Editing a nanobody against a helix-turn-helix protein

The nanobody covers a largely helical surface on a helix-turn-helix domain-containing protein from Flavobacteriaceae, where aromatic and aliphatic side chains lie among charged ones. All structures and outcomes here come from computational prediction of the interface, not from measurement.

Target sequence: MSESFSLELKNKLEHLMSSEKLYLRHELRLDDIAELLDISRHHASQVINENFNLNFYDFVNAYRIEEAKAKLCSGFENSSESISDIAYQCGFNNRVSFYKAFKKITHTTPTEFMIRAA

Starting nanobody: QVQLVESGGGLVQSGDSLRLSCTASGREKSINGWGWYRQAPGKRRELVADILFYPITFYADSVKGRFTISRDNTKDTVYLQMNSLKPEDTAVYYCNALDIKLGEEYWGKGTQVTVSS

Predicted complex (target, then binder):
């Protein structure tokens, strides 16, 4: 894949992720990215690895965790929402996977993050 | 290893602007995202802003509309443009960089920003 074409696909992927919030889909698969970009699954993986230095799951989870940070800072303590509710709203299927991704990306827990961000 | 060096801090008057810079060296190409934190005396370190993938940015409520984070990948540098500065913005500002693949985070030594009334 040429460097210029890879960069073009990177830009398209970034716009799709942000404008359609693909990362919020609980069942998002690499095949879905490939289909949206009209490329092979192999090329979709290649675009992500080359341009973001991440695998598919870490790439998607990075977007999901940025969304979670915003939700945790928007007055979570004044809401009946649980941390599990926020994890689900951000595309995670369970609390365990959410906490693992949150710690990997932010180096802290959701609770500690809320305290620091307040 | 990644080394981060902040610059651009100083003493300014309320209402002034400052631009902070932070440049990475070492394994800077592995950096996925950047952040700015600050710590005032007697307070805990707080996240001010971060930037991960274009156009996704985060801003603390206390700085929204006044501060802008940006990055220049060709210089391995992150910036924080701070406008309409207030005395409560006085703090040491720390640059932060993330290598998500390795699960690593890196910190600069900080730069002092002091805003007089």
């Amino acid at each position: 894949m040429s460097e210029s074409f890879s960069l073009e696909l990177k830009n398209k992927l970034e716009h799709l992720m942000s404008s359609e919030k693909l990362y919020l889909r609980h069942e998002l698969r690499l095949d879905d990215i490939a289909e949206l970009l009209d490329i092979s699954r192999h090329h979709a993986s290649q675009v992500i690895n080359e341009n973001f230095n991440l695998n598919f799951y870490d790439f998607v989870n990075a977007y999901r965790i940025e969304e979670a940070k915003a939700k945790l800072c928007s007055g979570f303590e004044n809401s009946s929402e649980s941390i599990s509710d926020i994890a689900y709203q951000c595309g995670f299927n369970n609390r365990v996977s959410f906490y693992k991704a949150f710690k990997k990306i932010t180096h802290t827990t959701p609770t500690e993050f809320m305290i620091r961000a307040a | 290893q990644v080394q981060l060096v902040e610059s651009g801090g100083g003493l300014v008057q309320s209402g002034d602007s400052l631009r902070l810079s932070c440049t990475a060296s070492g394994r800077e190409k592995s950096i996925n995202g950047w952040g700015w934190y600050r710590q005032a005396p007697g307070k805990r370190r707080e996240l001010v802003a971060d930037i991960l993938f274009y156009p996704i940015t985060f801003y603390a409520d206390s700085v929204k509309g006044r501060f802008t984070i940006s990055r220049d990948n060709t210089k391995d540098t992150v910036y924080l443009q701070m406008n309409s500065l207030k005395p409560e913005d006085t703090a040491v500002y720390y640059c932060n960089a993330l290598d998500i693949k390795l699960g690593e985070e890196y910190w600069g030594k900080g730069t002092q920003v002091t805003v007089s009334s």

Numbering is sequential along each chain rather than by an antibody scheme. Residues belong to the nanobody unless marked as the target's. Each mutant is built on and compared with the parent, the best design so far.

1. What does S30I/Y54G/F58H do? In the binding loops, S30 (CDR1) grazes target N53, Y54 (CDR2) grazes target E14 and Y63, and F58 (CDR2) rests on target K69, A70 and C73. Result: The mutant ranks far lower. I30 packs on target N53, while H58 hydrogen-bonds to target E66 but leaves target K69 and C73. Losing that nonpolar cover may outweigh the polar gain.

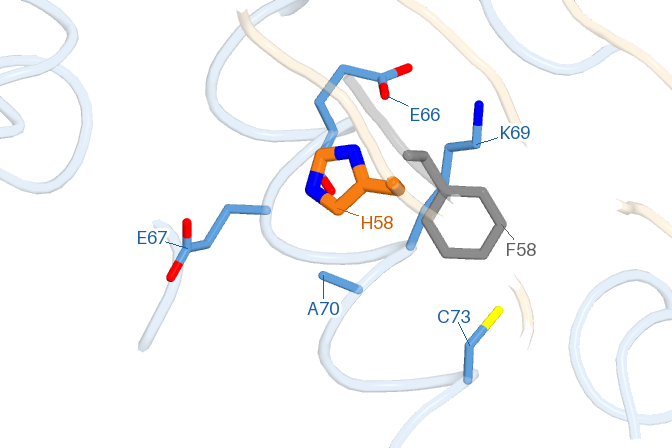
F58H near target E66, K69, A70 and C73, with the old side chain gray, the new one orange and target residues blue. In every panel, a dashed line is a polar contact in that particular model; some don't hold up in repeat predictions, and the text doesn't count them.

2. How does F53Y/E104D fare? F53 (CDR2) nestles among target F52, L54, F59, A62 and Y63; E104 (CDR3) brushes target H107. Result: The pair is predicted to be very damaging, and no reliable pose emerges. A hydroxyl may be awkward to bury in this greasy pocket.

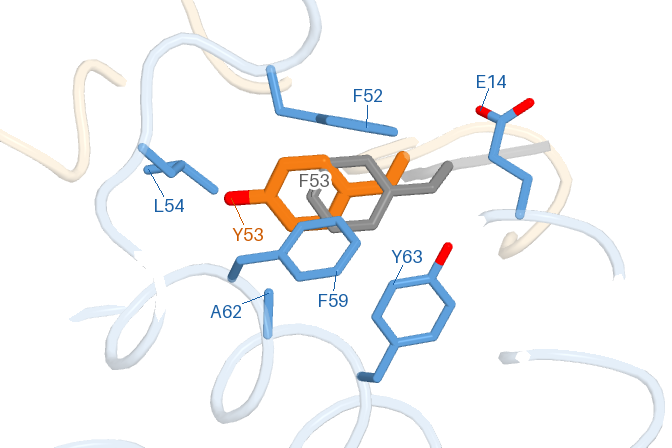
F53Y among target F52, L54, F59, A62 and Y63.

3. What follows from N32L/L52F/I100K? N32 (CDR1) hydrogen-bonds to the backbone of target F52 and touches target L54. L52 (CDR2) meets target A62 and E66, and I100 (CDR3) meets target L54 and I105. Result: This mutant ranks much lower, with its placement uncertain. Lost hydrogen bonding, extra bulk or a charge beside nonpolar residues could each contribute.

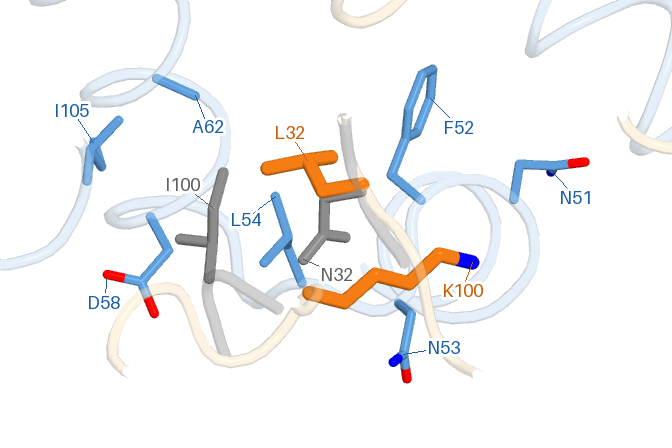
I100K and N32L laid onto the parent's pose, near target F52, L54 and I105.

4. What about G103S/E105Q in CDR3? G103 skims target K104 and H107, and E105 lies against target H107. Result: The edits are predicted to be advantageous, and the mutant becomes the parent. S103 packs on target K104 and Q105 keeps target H107, while L98 gains target I105 and I100 gains target D58. The loop seems to sit more snugly.

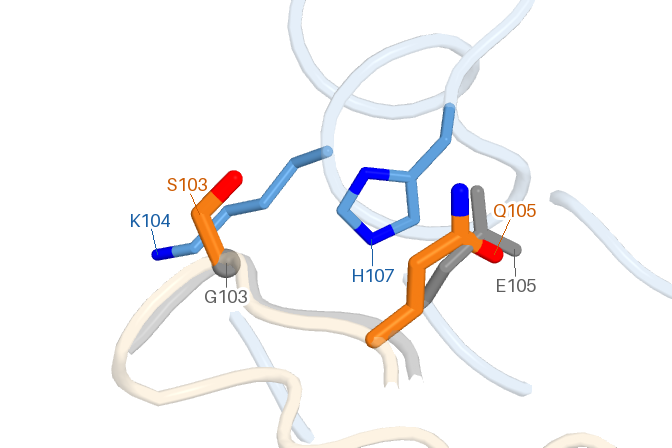
G103S and E105Q beside target K104 and H107.

5. How does L52R/F58R compare? L52 now only grazes target A62 and E66. F58 covers target K69, C73 and F113, and its backbone hydrogen-bonds to target E66. Result: The prediction is strongly harmful, with no dependable pose. Arginines might pair with target E66, but they also bring positive charge near target K69 and replace nonpolar surface.

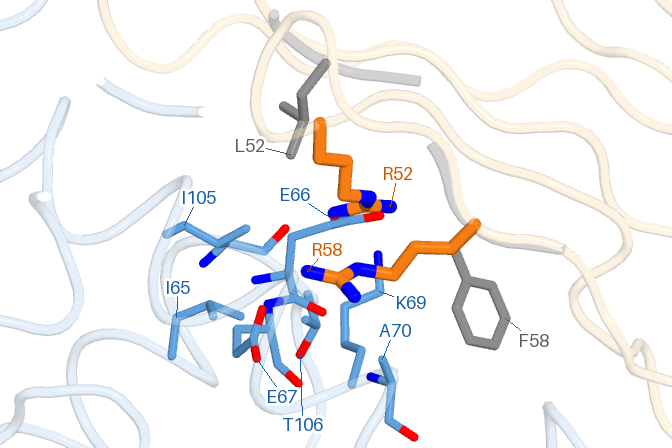
F58R and L52R laid onto the parent's pose, near target E66, K69 and A70.

6. What happens with Y54G/I56V in CDR2? Y54 packs on target E14 and makes backbone hydrogen bonds to target E14 and Y63; I56 lies on target Y63 and E66. Result: The pair is predicted to be tolerated, and the parent stays. G54 has no lasting contact, but V56 keeps the same partners and F58 regains target A70. The tyrosine appears dispensable.

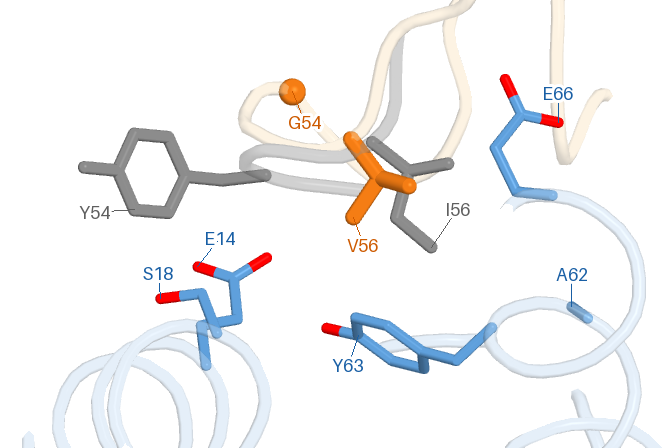
I56V and Y54G near target E14, Y63 and E66.

7. Where does N32Y/L98N lead? N32 bonds to the backbone of target F52, and L98 (CDR3) leans on target I105. Result: The mutant falls far lower in rank. Y32 bonds instead to the backbone of target I105, and N98 only brushes target I105 and H107. The larger ring probably cannot fit where asparagine did.

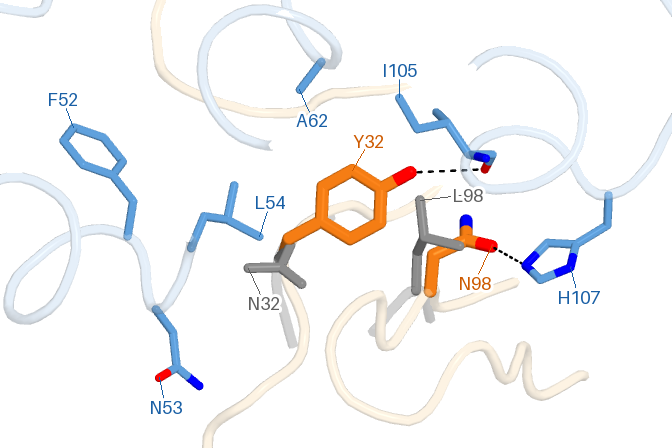
N32Y and L98N near target F52, L54 and I105.

8. What is the effect of D50W/L98I? D50 (CDR2) forms a salt bridge with target K69, close to the like-charged target E66; L98 touches target I105. Result: These edits are predicted to be highly damaging. W50 hardly reaches target E66, I98 hardly reaches target I105, and F58 loses target K69 and F113. Giving up the salt bridge may loosen the neighboring packing too.

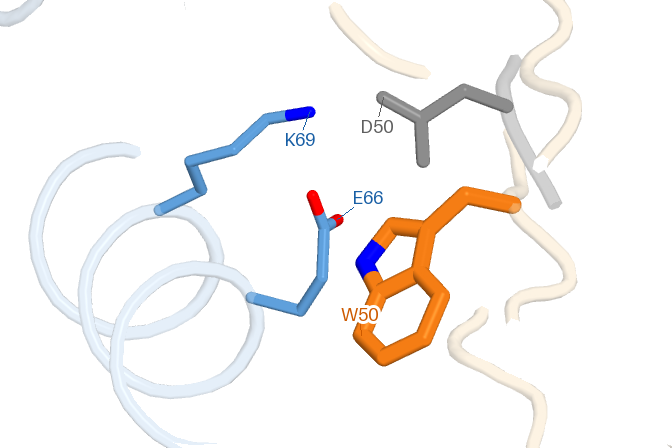
D50W near target E66 and K69.

9. How does S103M/Q105M turn out? S103 sits against target K104, and Q105 against target H107. Result: It ranks much lower and adopts a different pose. M103 grazes target H107, while M105 moves to target F113. Long nonpolar side chains here may favor a poorer docking arrangement.

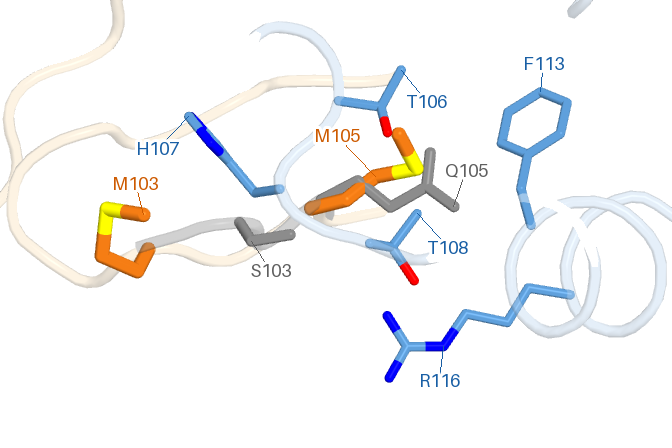
Q105M and S103M near target H107 and F113, with the parent laid onto the new pose.

10. What comes of N32S/D50N? N32 bonds to the backbone of target F52, and D50 pairs with target K69. Result: A very harmful effect is predicted, and the pose shifts. S32 has no steady partner, and N50 hydrogen-bonds to target E66. Serine is presumably too short, while an amide relieves repulsion but forfeits the salt bridge.

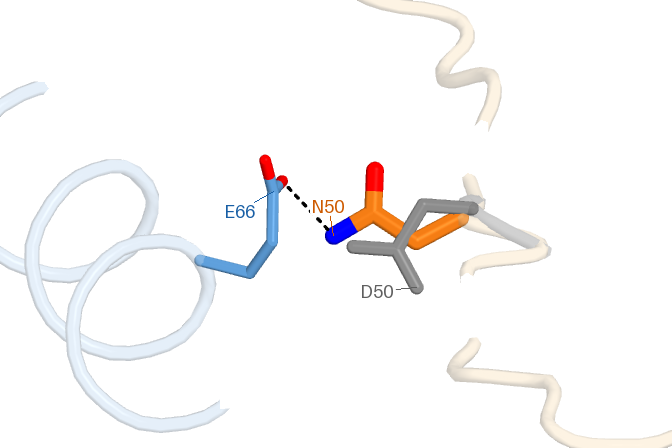
D50N beside target E66, with the parent laid onto the new pose.

11. What does N32L/T57A bring? N32 contacts target F52 and L54, whereas T57 (CDR2) just brushes target E66. Result: The mutant ranks far lower and has no trustworthy pose. Leucine resembles asparagine in size but its side chain cannot hydrogen-bond, making N32L the likelier cause.

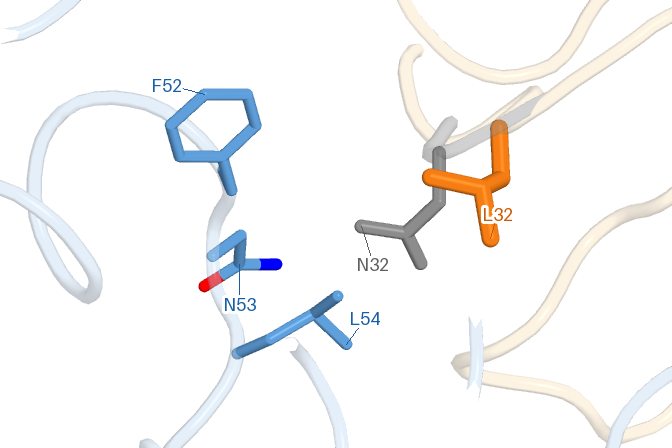
N32L near target F52, N53 and L54.

12. How does D50V/F58L/I100Y perform? D50 pairs with target K69, F58 covers target K69, C73 and F113, and I100 meets target L54, D58 and I105. Result: The set is predicted to be severely damaging. The pose shifts, V50 packs on target E66, Y100 hydrogen-bonds to it, and L58 makes only glancing contacts. These gains apparently cannot replace the lost salt bridge and N32's lost hold on target F52.

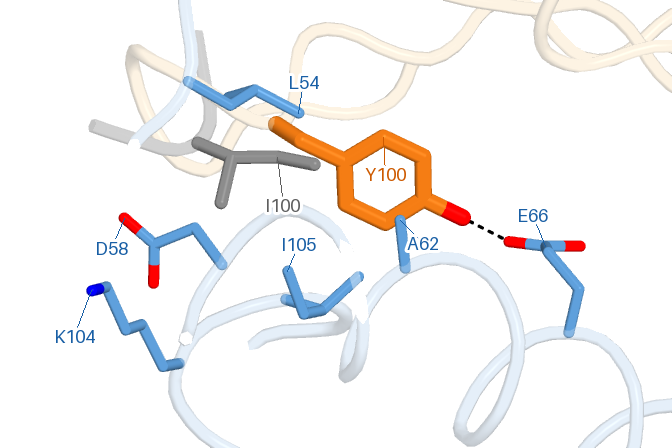
I100Y among target L54, A62, E66 and I105.

13. What about S30R/F53Y? S30 hydrogen-bonds to target N53, and F53 fills the pocket around target F59. Result: This pair ranks lower. R30 has no consistent contact, while Y53 keeps phenylalanine's partners. The missing hydrogen bond or the added hydroxyl could be responsible.

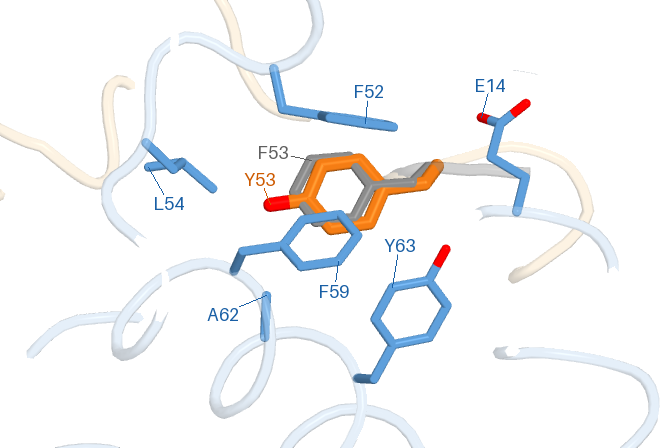
F53Y among target F52, L54, F59 and Y63.

14. And F53Y/Y54R? F53 occupies that same pocket, with Y54 next door on target E14. Result: The edits are predicted to be very harmful. R54 forms a salt bridge with target E14 and a hydrogen bond to target N11, but Y53 loses target A62. Every F53Y mutant has dropped, which implicates tyrosine without isolating it.

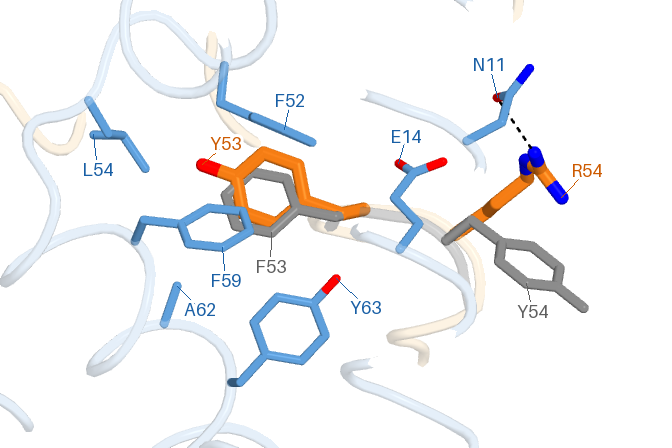
F53Y and Y54R near target N11, E14, F59 and A62.

15. What does Y54G/I56M do? Y54 contacts target E14 and Y63, and I56 contacts target Y63 and E66. Result: The pair is predicted to be helpful and gives the new parent. G54 keeps a backbone hydrogen bond to target E14, and M56 extends to target Y23. Mutant 6 differs only in having valine at 56, so methionine makes the difference, probably through its reach.

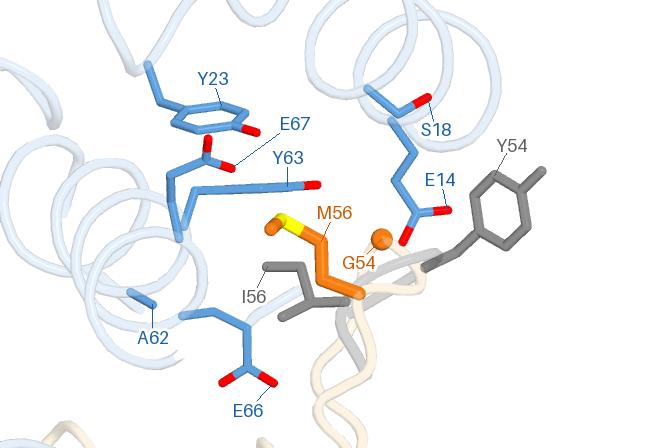
I56M and Y54G near target E14, Y23, Y63 and E66.

16. How does N32F/E104I fare? N32 still bonds to the backbone of target F52, and E104 skims target H107. Result: The mutant ranks far lower. F32 packs on target L54 and A62 without that bond, I104 remains marginal, and I100 loses target L54. The ring may crowd out its neighbor.

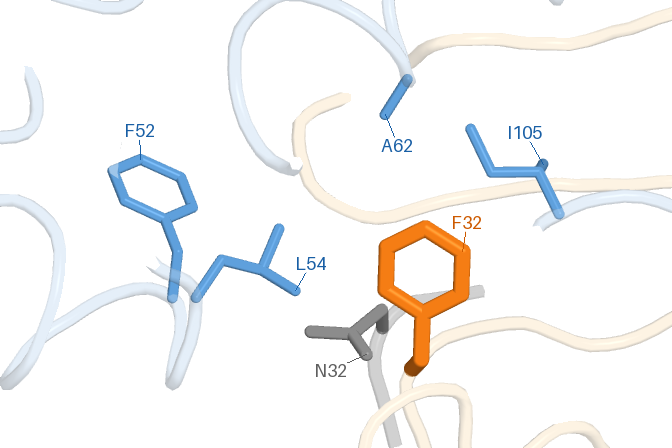
N32F near target F52, L54 and A62.

17. What follows from L98K/S103G? L98 rests on target I105, and S103 hydrogen-bonds to the backbone of target K104. Result: The pair is predicted to be harmless, with no gain, so the parent stands. K98 stretches along target I105, T106 and H107, while G103 gives up the hydrogen bond. The two effects may cancel.

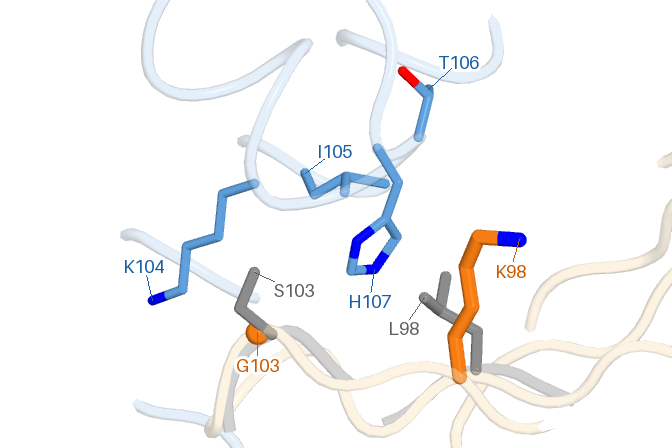
L98K and S103G beside target K104, I105, T106 and H107.

18. What happens with E28T/G33I/L98R? E28 and G33 (CDR1) have no steady target contact, and L98 touches target I105. Result: The mutant ranks higher and becomes the parent. R98 hydrogen-bonds to the backbone of target I105 and T106 and packs on target T106 and H107. T28 stays clear, and I33 grazes target I105. Arginine suits exposed carbonyls at a helix end and plausibly drives the gain, though it is not tested alone.

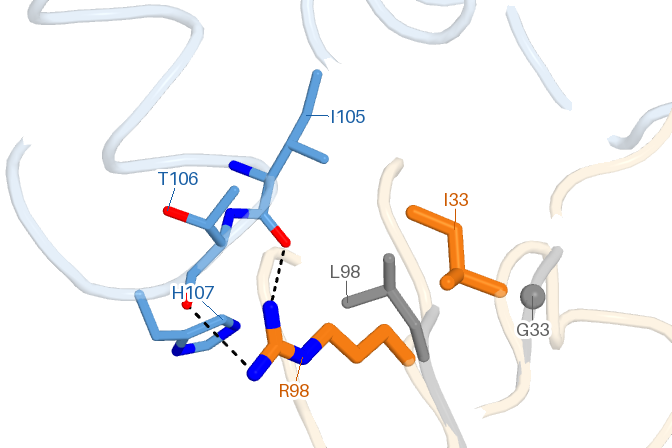
L98R and G33I near target I105, T106 and H107.

19. Where does F53E/F58L lead? F53 fills the pocket around target F59, and F58 spans target K69, A70, C73 and F113. Result: The edits are predicted to be tolerated, leaving the parent in place. E53 keeps target F52 and forms a salt bridge with target K10, despite nearby target E14; L58 retains target K69 and A70. The new charge pair may offset lost packing, but the contacts do not fully explain this.

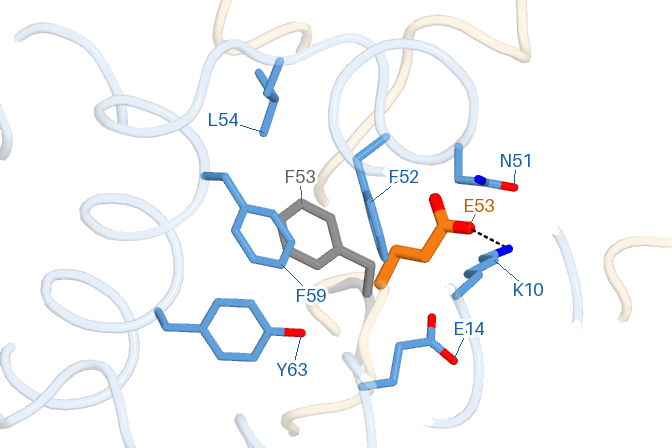
F53E near target K10, E14, F52 and F59.

The best design is mutant 18, which carries E28T/G33I/Y54G/I56M/L98R/G103S/E105Q. It ranks far higher than the start and has a confidently predicted interface.

Final nanobody: QVQLVESGGGLVQSGDSLRLSCTASGRTKSINIWGWYRQAPGKRRELVADILFGPMTFYADSVKGRFTISRDNTKDTVYLQMNSLKPEDTAVYYCNARDIKLSEQYWGKGTQVTVSS

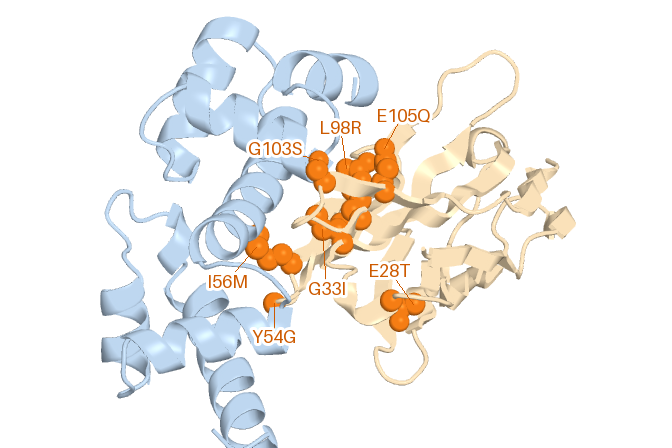
The final complex, with the target pale blue, the nanobody pale orange and side chains that differ from the start as orange spheres.

The predictions favor asparagine at 32, bonded to the backbone of target F52, and aspartate at 50, paired with target K69. Every mutant replacing either ranks far lower, though always alongside other edits. Phenylalanine suits 53, in the pocket around target F59, and 58, over target K69, A70 and C73, but glutamate and leucine are tolerated there together. Nonpolar L52 and I100 complete the packing.

The modelled gains come with a long, flexible methionine at 56 reaching target Y23, glycine at 54, arginine at 98 bonding to the target backbone, and polar, uncharged residues at 103 and 105. The predictions argue against combinations with tyrosine at 53, histidine or arginine at 58, or methionines at 103 and 105, and against trading away the hydrogen bond at 32 or the salt bridge at 50 for extra packing.